The site on this DUF4116 domain-containing protein from Mycoplasmopsis cynos poses a mixed chemical problem: a largely helical surface where methionine, leucine, proline and alanine lie among lysines, with a polar loop alongside. A binder has to cover nonpolar surface without cutting charged and polar groups off from water or a partner.

Target sequence: MALIAVKQNGLAFEFIDDKLKSNSDVAIEAFKQNGLALQFASESLRNSVLTARYAIVNNPKAIEFTTKKVKKDPEIMCILAKLGTHQKNDPDKILEECEVASNS

Starting binder sequence: SNLEEEVAGMSEEEREFRIWIGKTAHKYISEAIEDIKDDPENDDLLLYLGYLLLPVRDALRVLIGDPNSEEMKEALEQAEEVEEMVEEVRARQ

Predicted structure:
């Protein structure tokens, strides 16, 4: 099953069924395991802050696979800023803090 | 535990990656500030984005350690621009 495979190795996302490459649930689990799996996601997922944030917080180099819209989103900017100063931060705390701050 | 203690134990490859993260954050935040700095309806967003640059700049200062590098010159120029934008917003309030 694709979900089990990507939880064990996020780069297995490259080899799943193409229609699953736009499935946000499978993609997010892949990104949590390895953010560089974003390169294999559909453009719709690479253009979505809701999914790309998981990849970027895991590995900020994943931002290179996102669109201009994502690169300029305030939530993504907040994530990059925190990663630039806090390498060992808890990813879940970063995502929570930046989601709340961007909505205010 | 502060960034200086982390840097003391950090490999060159880790330091280079951290510098890359900081430069990337600085770049995209600076571009967003340029996109909104002439829009007074975005004052709160401008201040928020401007404040995000400060810890990034400080991390770059510690990690690079060379105030004359192109990365630091760019960060210092943006810091001056952010200070001007903050003063302009305060003047409007």
């Amino acid at each position: 099953m694709a979900l089990i495979a990507v939880k064990q190795n996020g780069l297995a996302f490259e080899f799943i069924d193409d229609k699953l490459k736009s499935n946000s649930d499978v993609a997010i689990e892949a990104f949590k395991q390895n953010g560089l799996a974003l390169q294999f996601a559909s453009e719709s997922l690479r253009n979505s802050v809701l999914t790309a944030r998981y990849a970027i917080v895991n590995n900020p180099k994943a931002i290179e696979f996102t669109t201009k819209k994502v690169k300029k989103d305030p939530e993504i900017m907040c994530i990059l800023a925190k990663l630039g100063t806090h390498q060992k931060n808890d990813p879940d705390k970063i995502l929570e803090e930046c989601e709340v701050a961007s909505n205010s | 535990s502060n960034l200086e203690e982390e840097v003391a134990g950090m490999s060159e490859e880790e330091r280079e990656f951290r510098i890359w993260i900081g430069k990337t954050a600085h770049k995209y935040i600076s571009e967003a500030i340029e996109d909104i700095k002439d829009d007074p309806e975005n004052d709160d967003l401008l201040l928020y984005l401007g404040y995000l640059l400060l810890p990034v700049r400080d991390a770059l200062r510690v990690l690079i350690g060379d105030p004359n590098s192109e990365e630091m010159k760019e960060a210092l120029e943006q810091a001056e621009e952010v200070e001007e934008m903050v003063e302009e917003v305060r003047a409007r309030q």

All structures and changes in binding here are computed, and none is measured. The binder is a 93-residue minibinder. Its helix 2 lies across target P60, K61, I63, M77 and L80, while helix 3 covers target P74, M77, C78 and A81. Each design makes replacements in the running best, initially the starting binder.

P55A, in helix 3, seems to hurt predicted binding badly. Binder P55 only grazes target T85, and the alanine variant cannot be placed reliably on the target. Proline constrains the backbone and can bend a helix, but the contacts do not explain a loss this large.

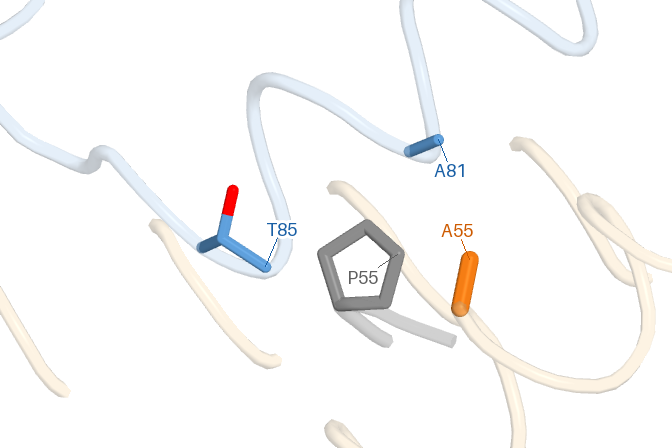
P55A near target A81 and T85, overlaid on the earlier pose, with the old side chain gray, the new one orange and target residues blue. These views use one predicted model apiece and draw its polar contacts as dashes; only those that persist from model to model count as bonds in the text.

If the binder takes on T24L+L49Y+L52S, its engagement with the target is predicted to be severely impaired. Beforehand, T24 in helix 2 brushes target I63 and L80, while in helix 3 L49 meets target M77 and L52 covers M77, C78 and A81. No dependable complex emerges afterward. Serine would plausibly leave that nonpolar patch poorly covered, though no replacement is isolated.

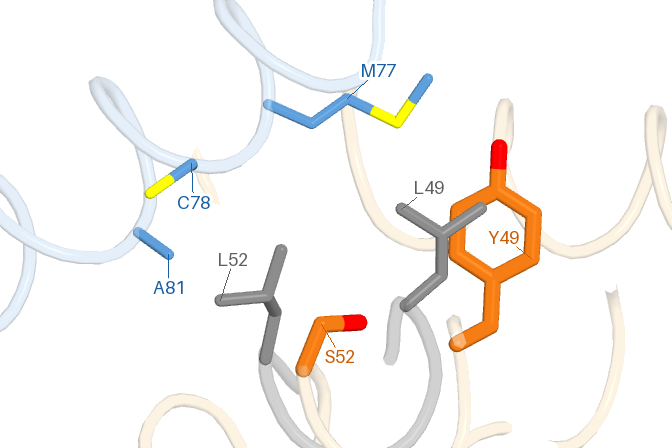
L52S and L49Y overlaid on the earlier pose, with target M77, C78 and A81.

With A25M+A32Q+L45N, the binder is expected to hold the target less firmly. In helix 2, M25 adds target A81 to alanine's contact with L80, and Q32 newly reaches target K72. In helix 3, N45 gives up leucine's contact with target P74. The binder shifts, and its D35 salt bridge moves from target K72 to K68. Crowding at position 25 or lost packing at 45 could be responsible.

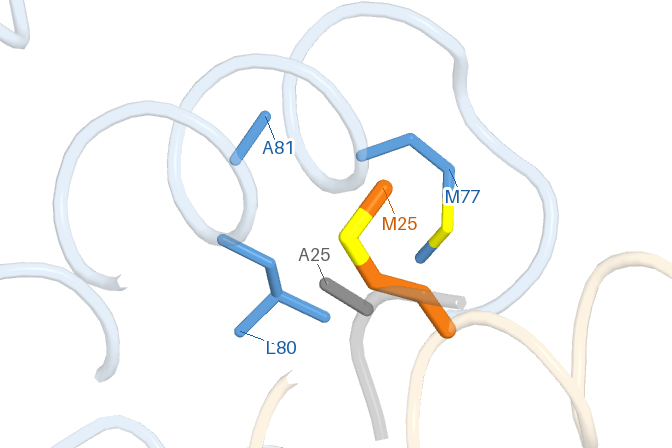
A25M beside target M77, L80 and A81.

L49T appears to do great harm to modelled binding. Leucine rests against target M77, whereas the threonine variant finds no convincing position. Threonine is shorter, more polar and less suited to a helix, so it may support this part of helix 3 poorly.

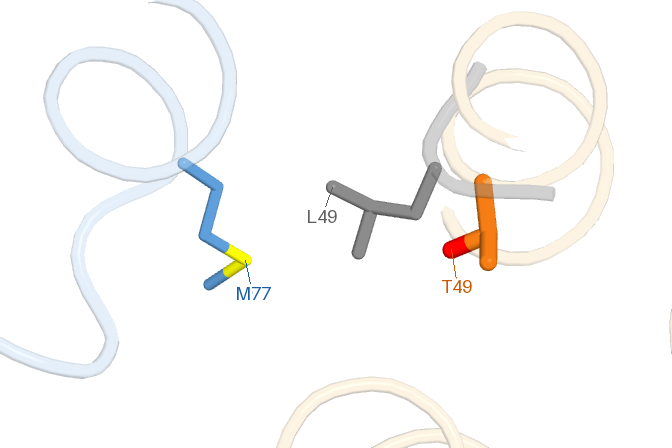
L49T overlaid on the earlier pose, with target M77.

If the binder adopts L49W, its computed engagement is impaired. Tryptophan keeps the contact with target M77 and adds P74, but the pose moves: binder L45 leaves target P74, and binder L52 leaves M77 for P74 and E75. The large ring seems to win its place at its neighbors' expense.

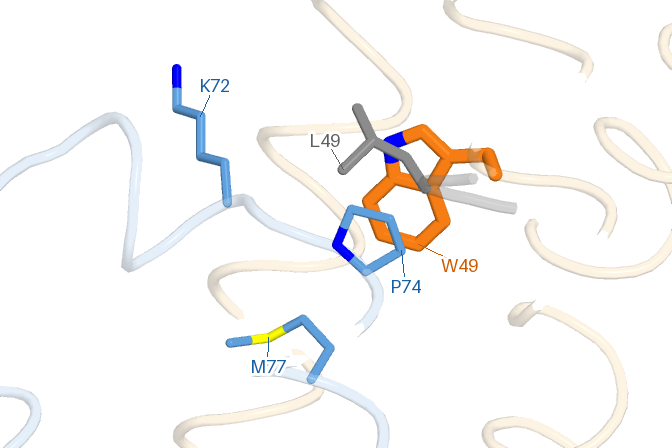
L49W with target K72, P74 and M77, the old binder overlaid on the new pose.

With I29L, in helix 2, the binder is predicted to hold far less firmly. Isoleucine sits against target M77, which leucine scarcely reaches. New contacts from binder R18 to target H86 and from binder Y48 to the target S102 backbone do not compensate. Since the two side chains are isomers, shape probably matters here beyond hydrophobicity.

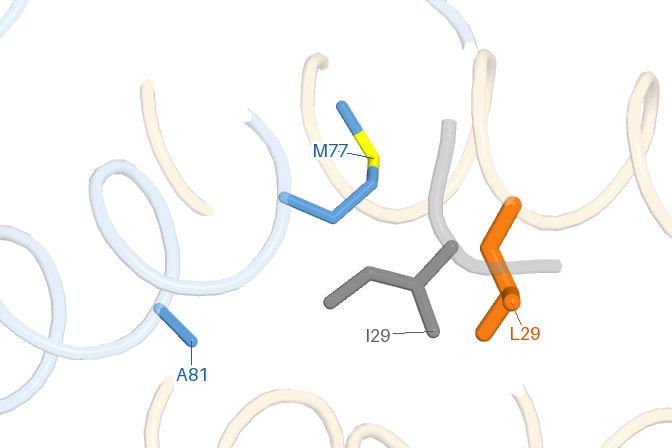
I29L beside target M77 and A81.

F17Y+I21L+T24D+L45Q looks very damaging to predicted binding. Originally, binder F17 lies on target P60 and K61, I21 on target P60, L83 and G84, and L45 on target P74. The variant has no trustworthy placement. Aspartate at position 24 would put charge near nonpolar target I63 and L80, one of several possible causes.

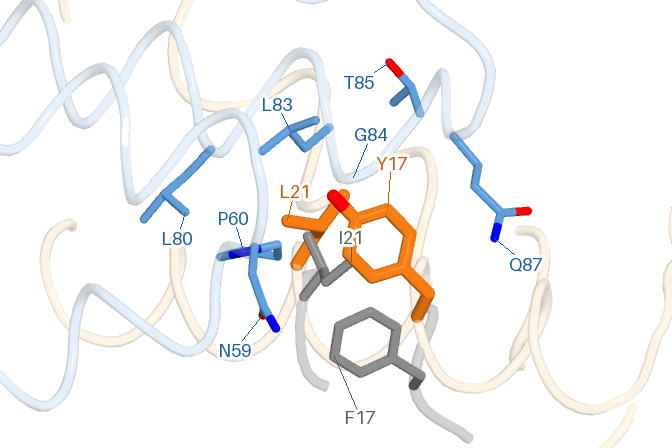
F17Y and I21L overlaid on the earlier pose, near target P60, L83 and G84.

If the binder takes on R18D, its engagement is expected to be enhanced. This helix 2 arginine only skims Q87 in the target's loop, whereas aspartate hydrogen bonds to neighboring H86, which binder L3 now also touches. A short carboxylate is a plausible match for histidine. This design becomes the running best.

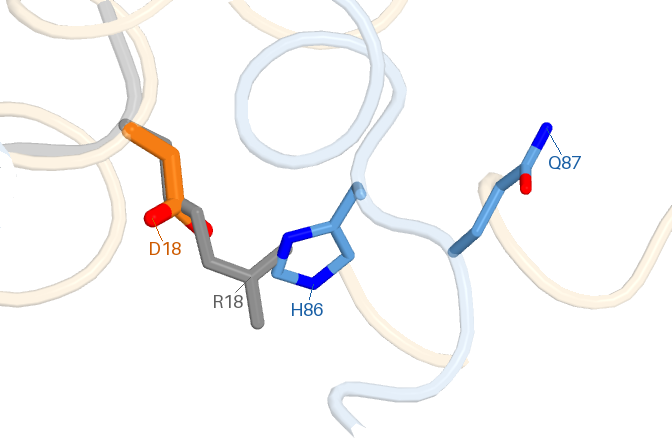
R18D beside target H86 and Q87.

With D18R+A32I+E70P+E84K, the modelled binder holds the target more firmly. The restored arginine hydrogen bonds to the backbone of target H86. I32 reaches target K72 and M77, where alanine has no lasting contact, and binder L3 and E6 settle against target Q87. Binder positions 70 and 84, in helix 4, stay off the target. Added nonpolar coverage from I32 is a reasonable explanation, but it is not isolated. All these replacements carry forward.

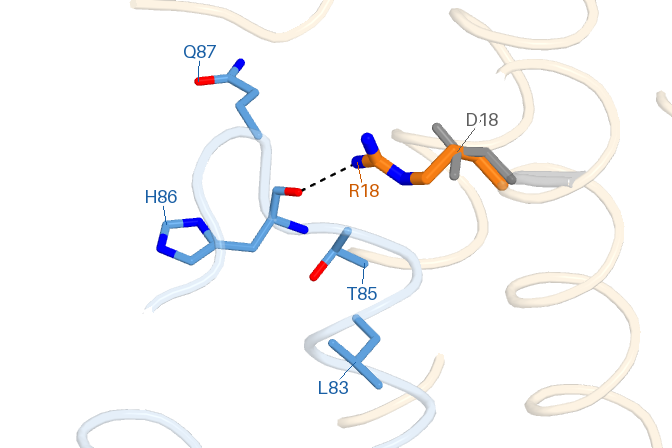
D18R with target L83, T85, H86 and Q87.

N2S+L3S+P55Y seems to weaken computed binding sharply. In the running best, N2 and L3 of helix 1 meet target Q87, through a backbone hydrogen bond and packing respectively, and binder P55 leans on target T85. The variant yields no reliable complex. Losing leucine or squeezing in tyrosine could each contribute.

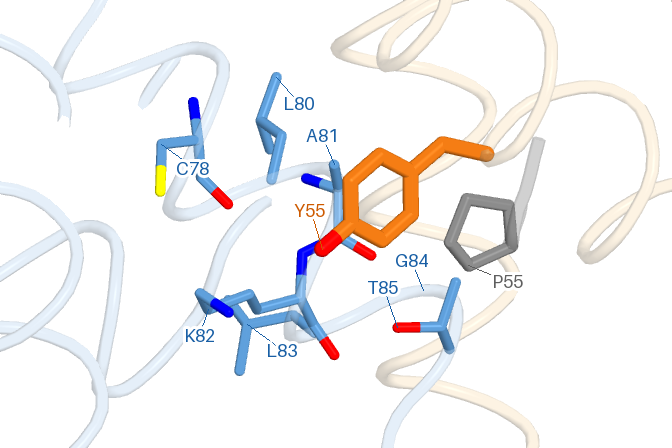
P55Y overlaid on the earlier pose, near target A81, G84 and T85.

Should the binder take on L3Q+E6A+Y28F+I29T, its predicted engagement is greatly impaired. Binder L3 and E6 contact target Q87, Y28 spans target I63, K71 and M77, and I29 also meets M77. No credible pose follows the replacements. A smaller, polar residue at position 29 is a suspect, given the sensitivity seen with I29L.

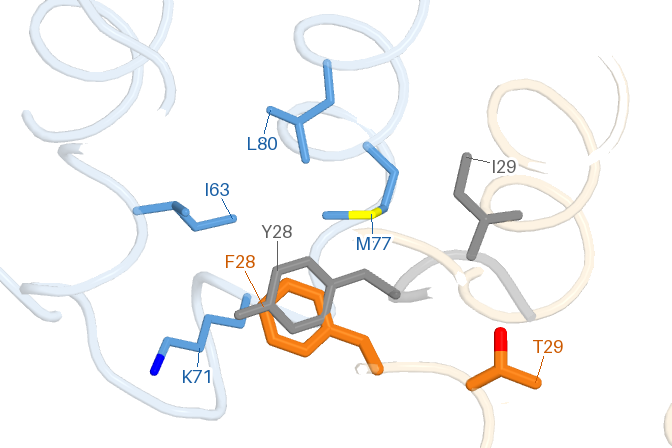
Y28F and I29T with target I63, K71, M77 and L80.

With L3A+I29F+L49V, the binder's expected hold is much weaker. These replacements alter the contacts of L3 with target Q87 and of I29 with target M77, which binder L49 by now only brushes. Where the variant sits is uncertain. Phenylalanine may fit poorly beside M77, or valine may share threonine's drawbacks as a short, branched helix residue.

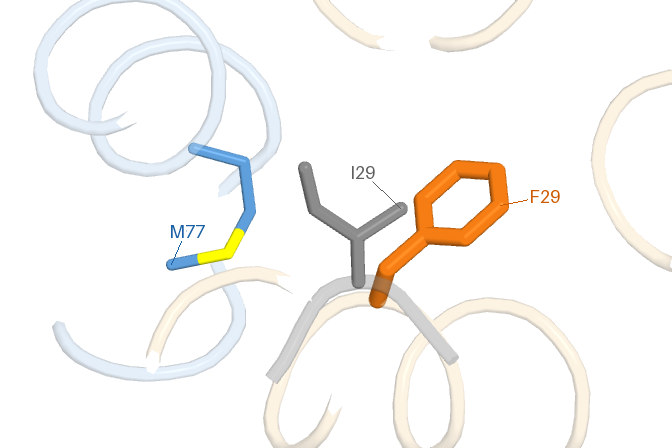
I29F beside target M77.

Y48F+V56T+Q78T seems to help predicted binding. In helix 3, tyrosine contacts target A101, while phenylalanine also reaches P74, C78 and S102. T56 touches target A81 and T85 more lightly than valine, and binder position 78, in helix 4, remains out of contact. Binder L3 and P55 loosen from the target. Shedding the hydroxyl may let the ring settle into a mostly nonpolar patch, though F48 is not tested alone. This design becomes the running best.

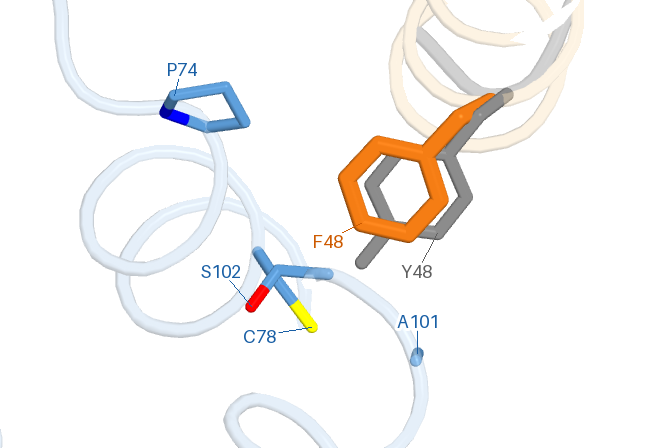
Y48F with target P74, C78, A101 and S102.

If the binder acquires I29M+F48L+L52M+T56I, its modelled engagement suffers heavily. The methionines keep their predecessors' partners and I56 presses against target A81, but L48 retains only faint contact with target P74 and A101. Losing the ring's broad coverage is a likely cost, and flexible methionines may add to it.

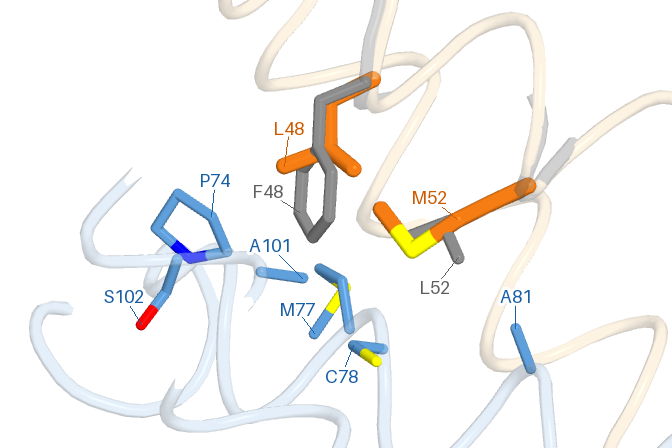
L52M and F48L among target P74, M77, C78, A81 and A101.

With A25M+Y28Q+I29F+L52V, the binder is computed to hold far less firmly. M25 extends from target L80 to M77 and A81, and F29 still meets M77. However, Q28 keeps only target K71, V52 keeps only target C78, and binder I32 loses M77. Extra bulk in one place apparently cannot make up for lost packing in another.

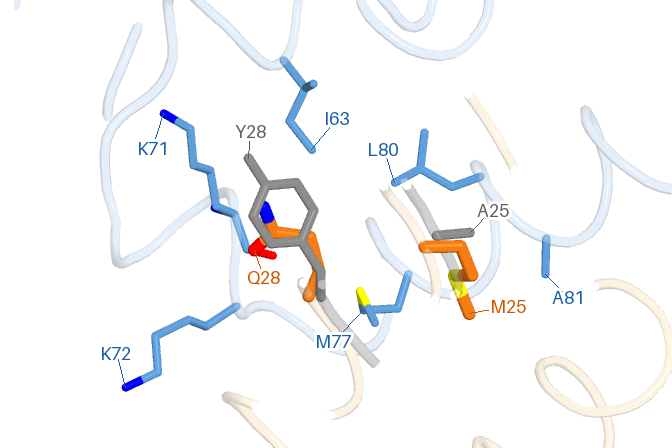
Y28Q and A25M with target I63, K71, M77, L80 and A81.

F17D seems to matter little for predicted binding. Phenylalanine lies against target P60 and K61, whereas aspartate makes no persistent contact, and binder A59 also leaves target T85. The ring may be dispensable because binder W20 covers P60 and K61 too. The running best keeps F17.

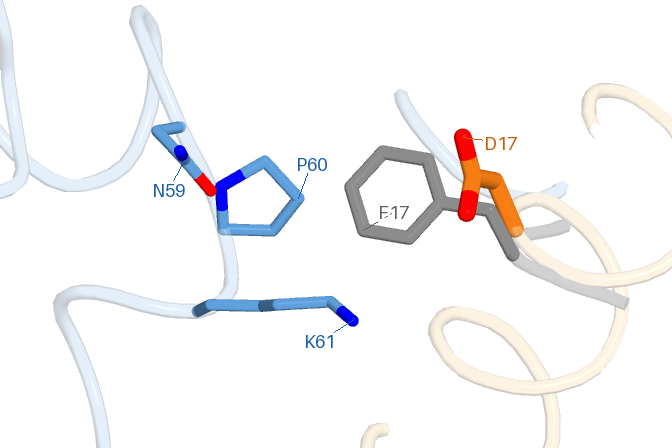
F17D beside target N59, P60 and K61.

If the binder now takes on P55A, its engagement is expected to be preserved. Proline and alanine both just skim target T85, and binder L49 gains contact with target P74. The same replacement is very costly in the starting binder, so its effect depends on the surrounding sequence, in a way the contacts do not explain. It is not carried forward.

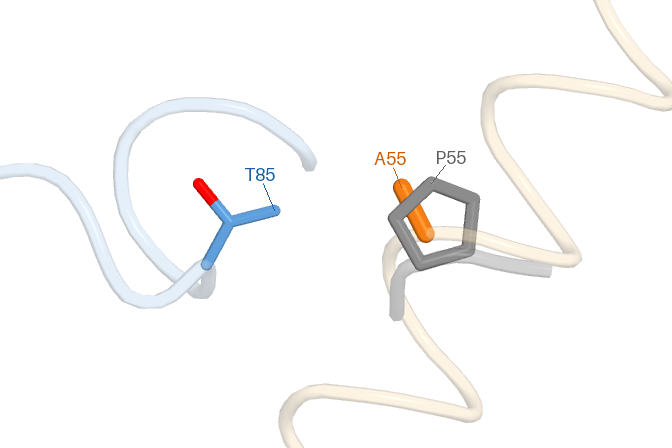
P55A beside target T85.

The best design overall is the starting binder with A32I+Y48F+V56T+E70P+Q78T+E84K. Its predicted binding is far better than at the start, and its interface is modelled with confidence.

Final binder sequence: SNLEEEVAGMSEEEREFRIWIGKTAHKYISEIIEDIKDDPENDDLLLFLGYLLLPTRDALRVLIGDPNSPEMKEALETAEEVEKMVEEVRARQ

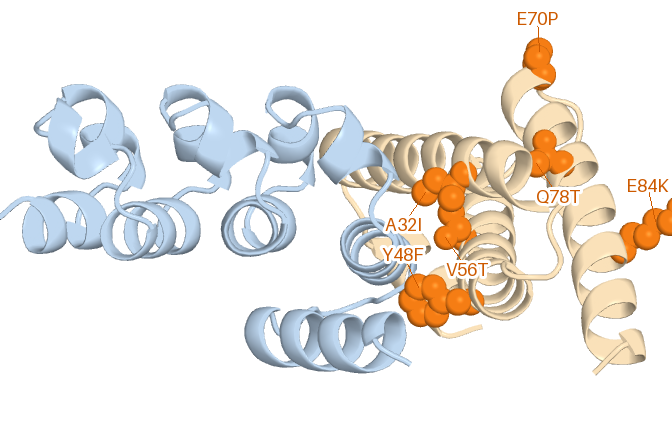
The final complex, with the target pale blue, the binder pale orange and side chains that differ from the start as orange spheres.

The predictions favor a closely fitted nonpolar surround for target M77, built from binder Y28, I29, I32 and L52, with isoleucine preferred even over leucine at 29. Next to it, they favor phenylalanine at 48 against target P74, C78, A101 and S102, and leucine at 45 on P74. Binder W20, I21 and a small A25 cover target P60 and L80. Most of these preferences come from combined replacements or retained contacts, so their individual weight is uncertain.

Polar groups fit where they have partners: binder D35 with target K72, arginine or aspartate at 18 with target H86, and helix 1 with target Q87. Binder position 17 tolerates aspartate, and 55 tolerates alanine in the final background. The predictions argue against threonine or tryptophan in place of L49, and against combinations that shrink or add polarity to the side chains around target M77 and P74, even when bulkier residues gain contacts nearby.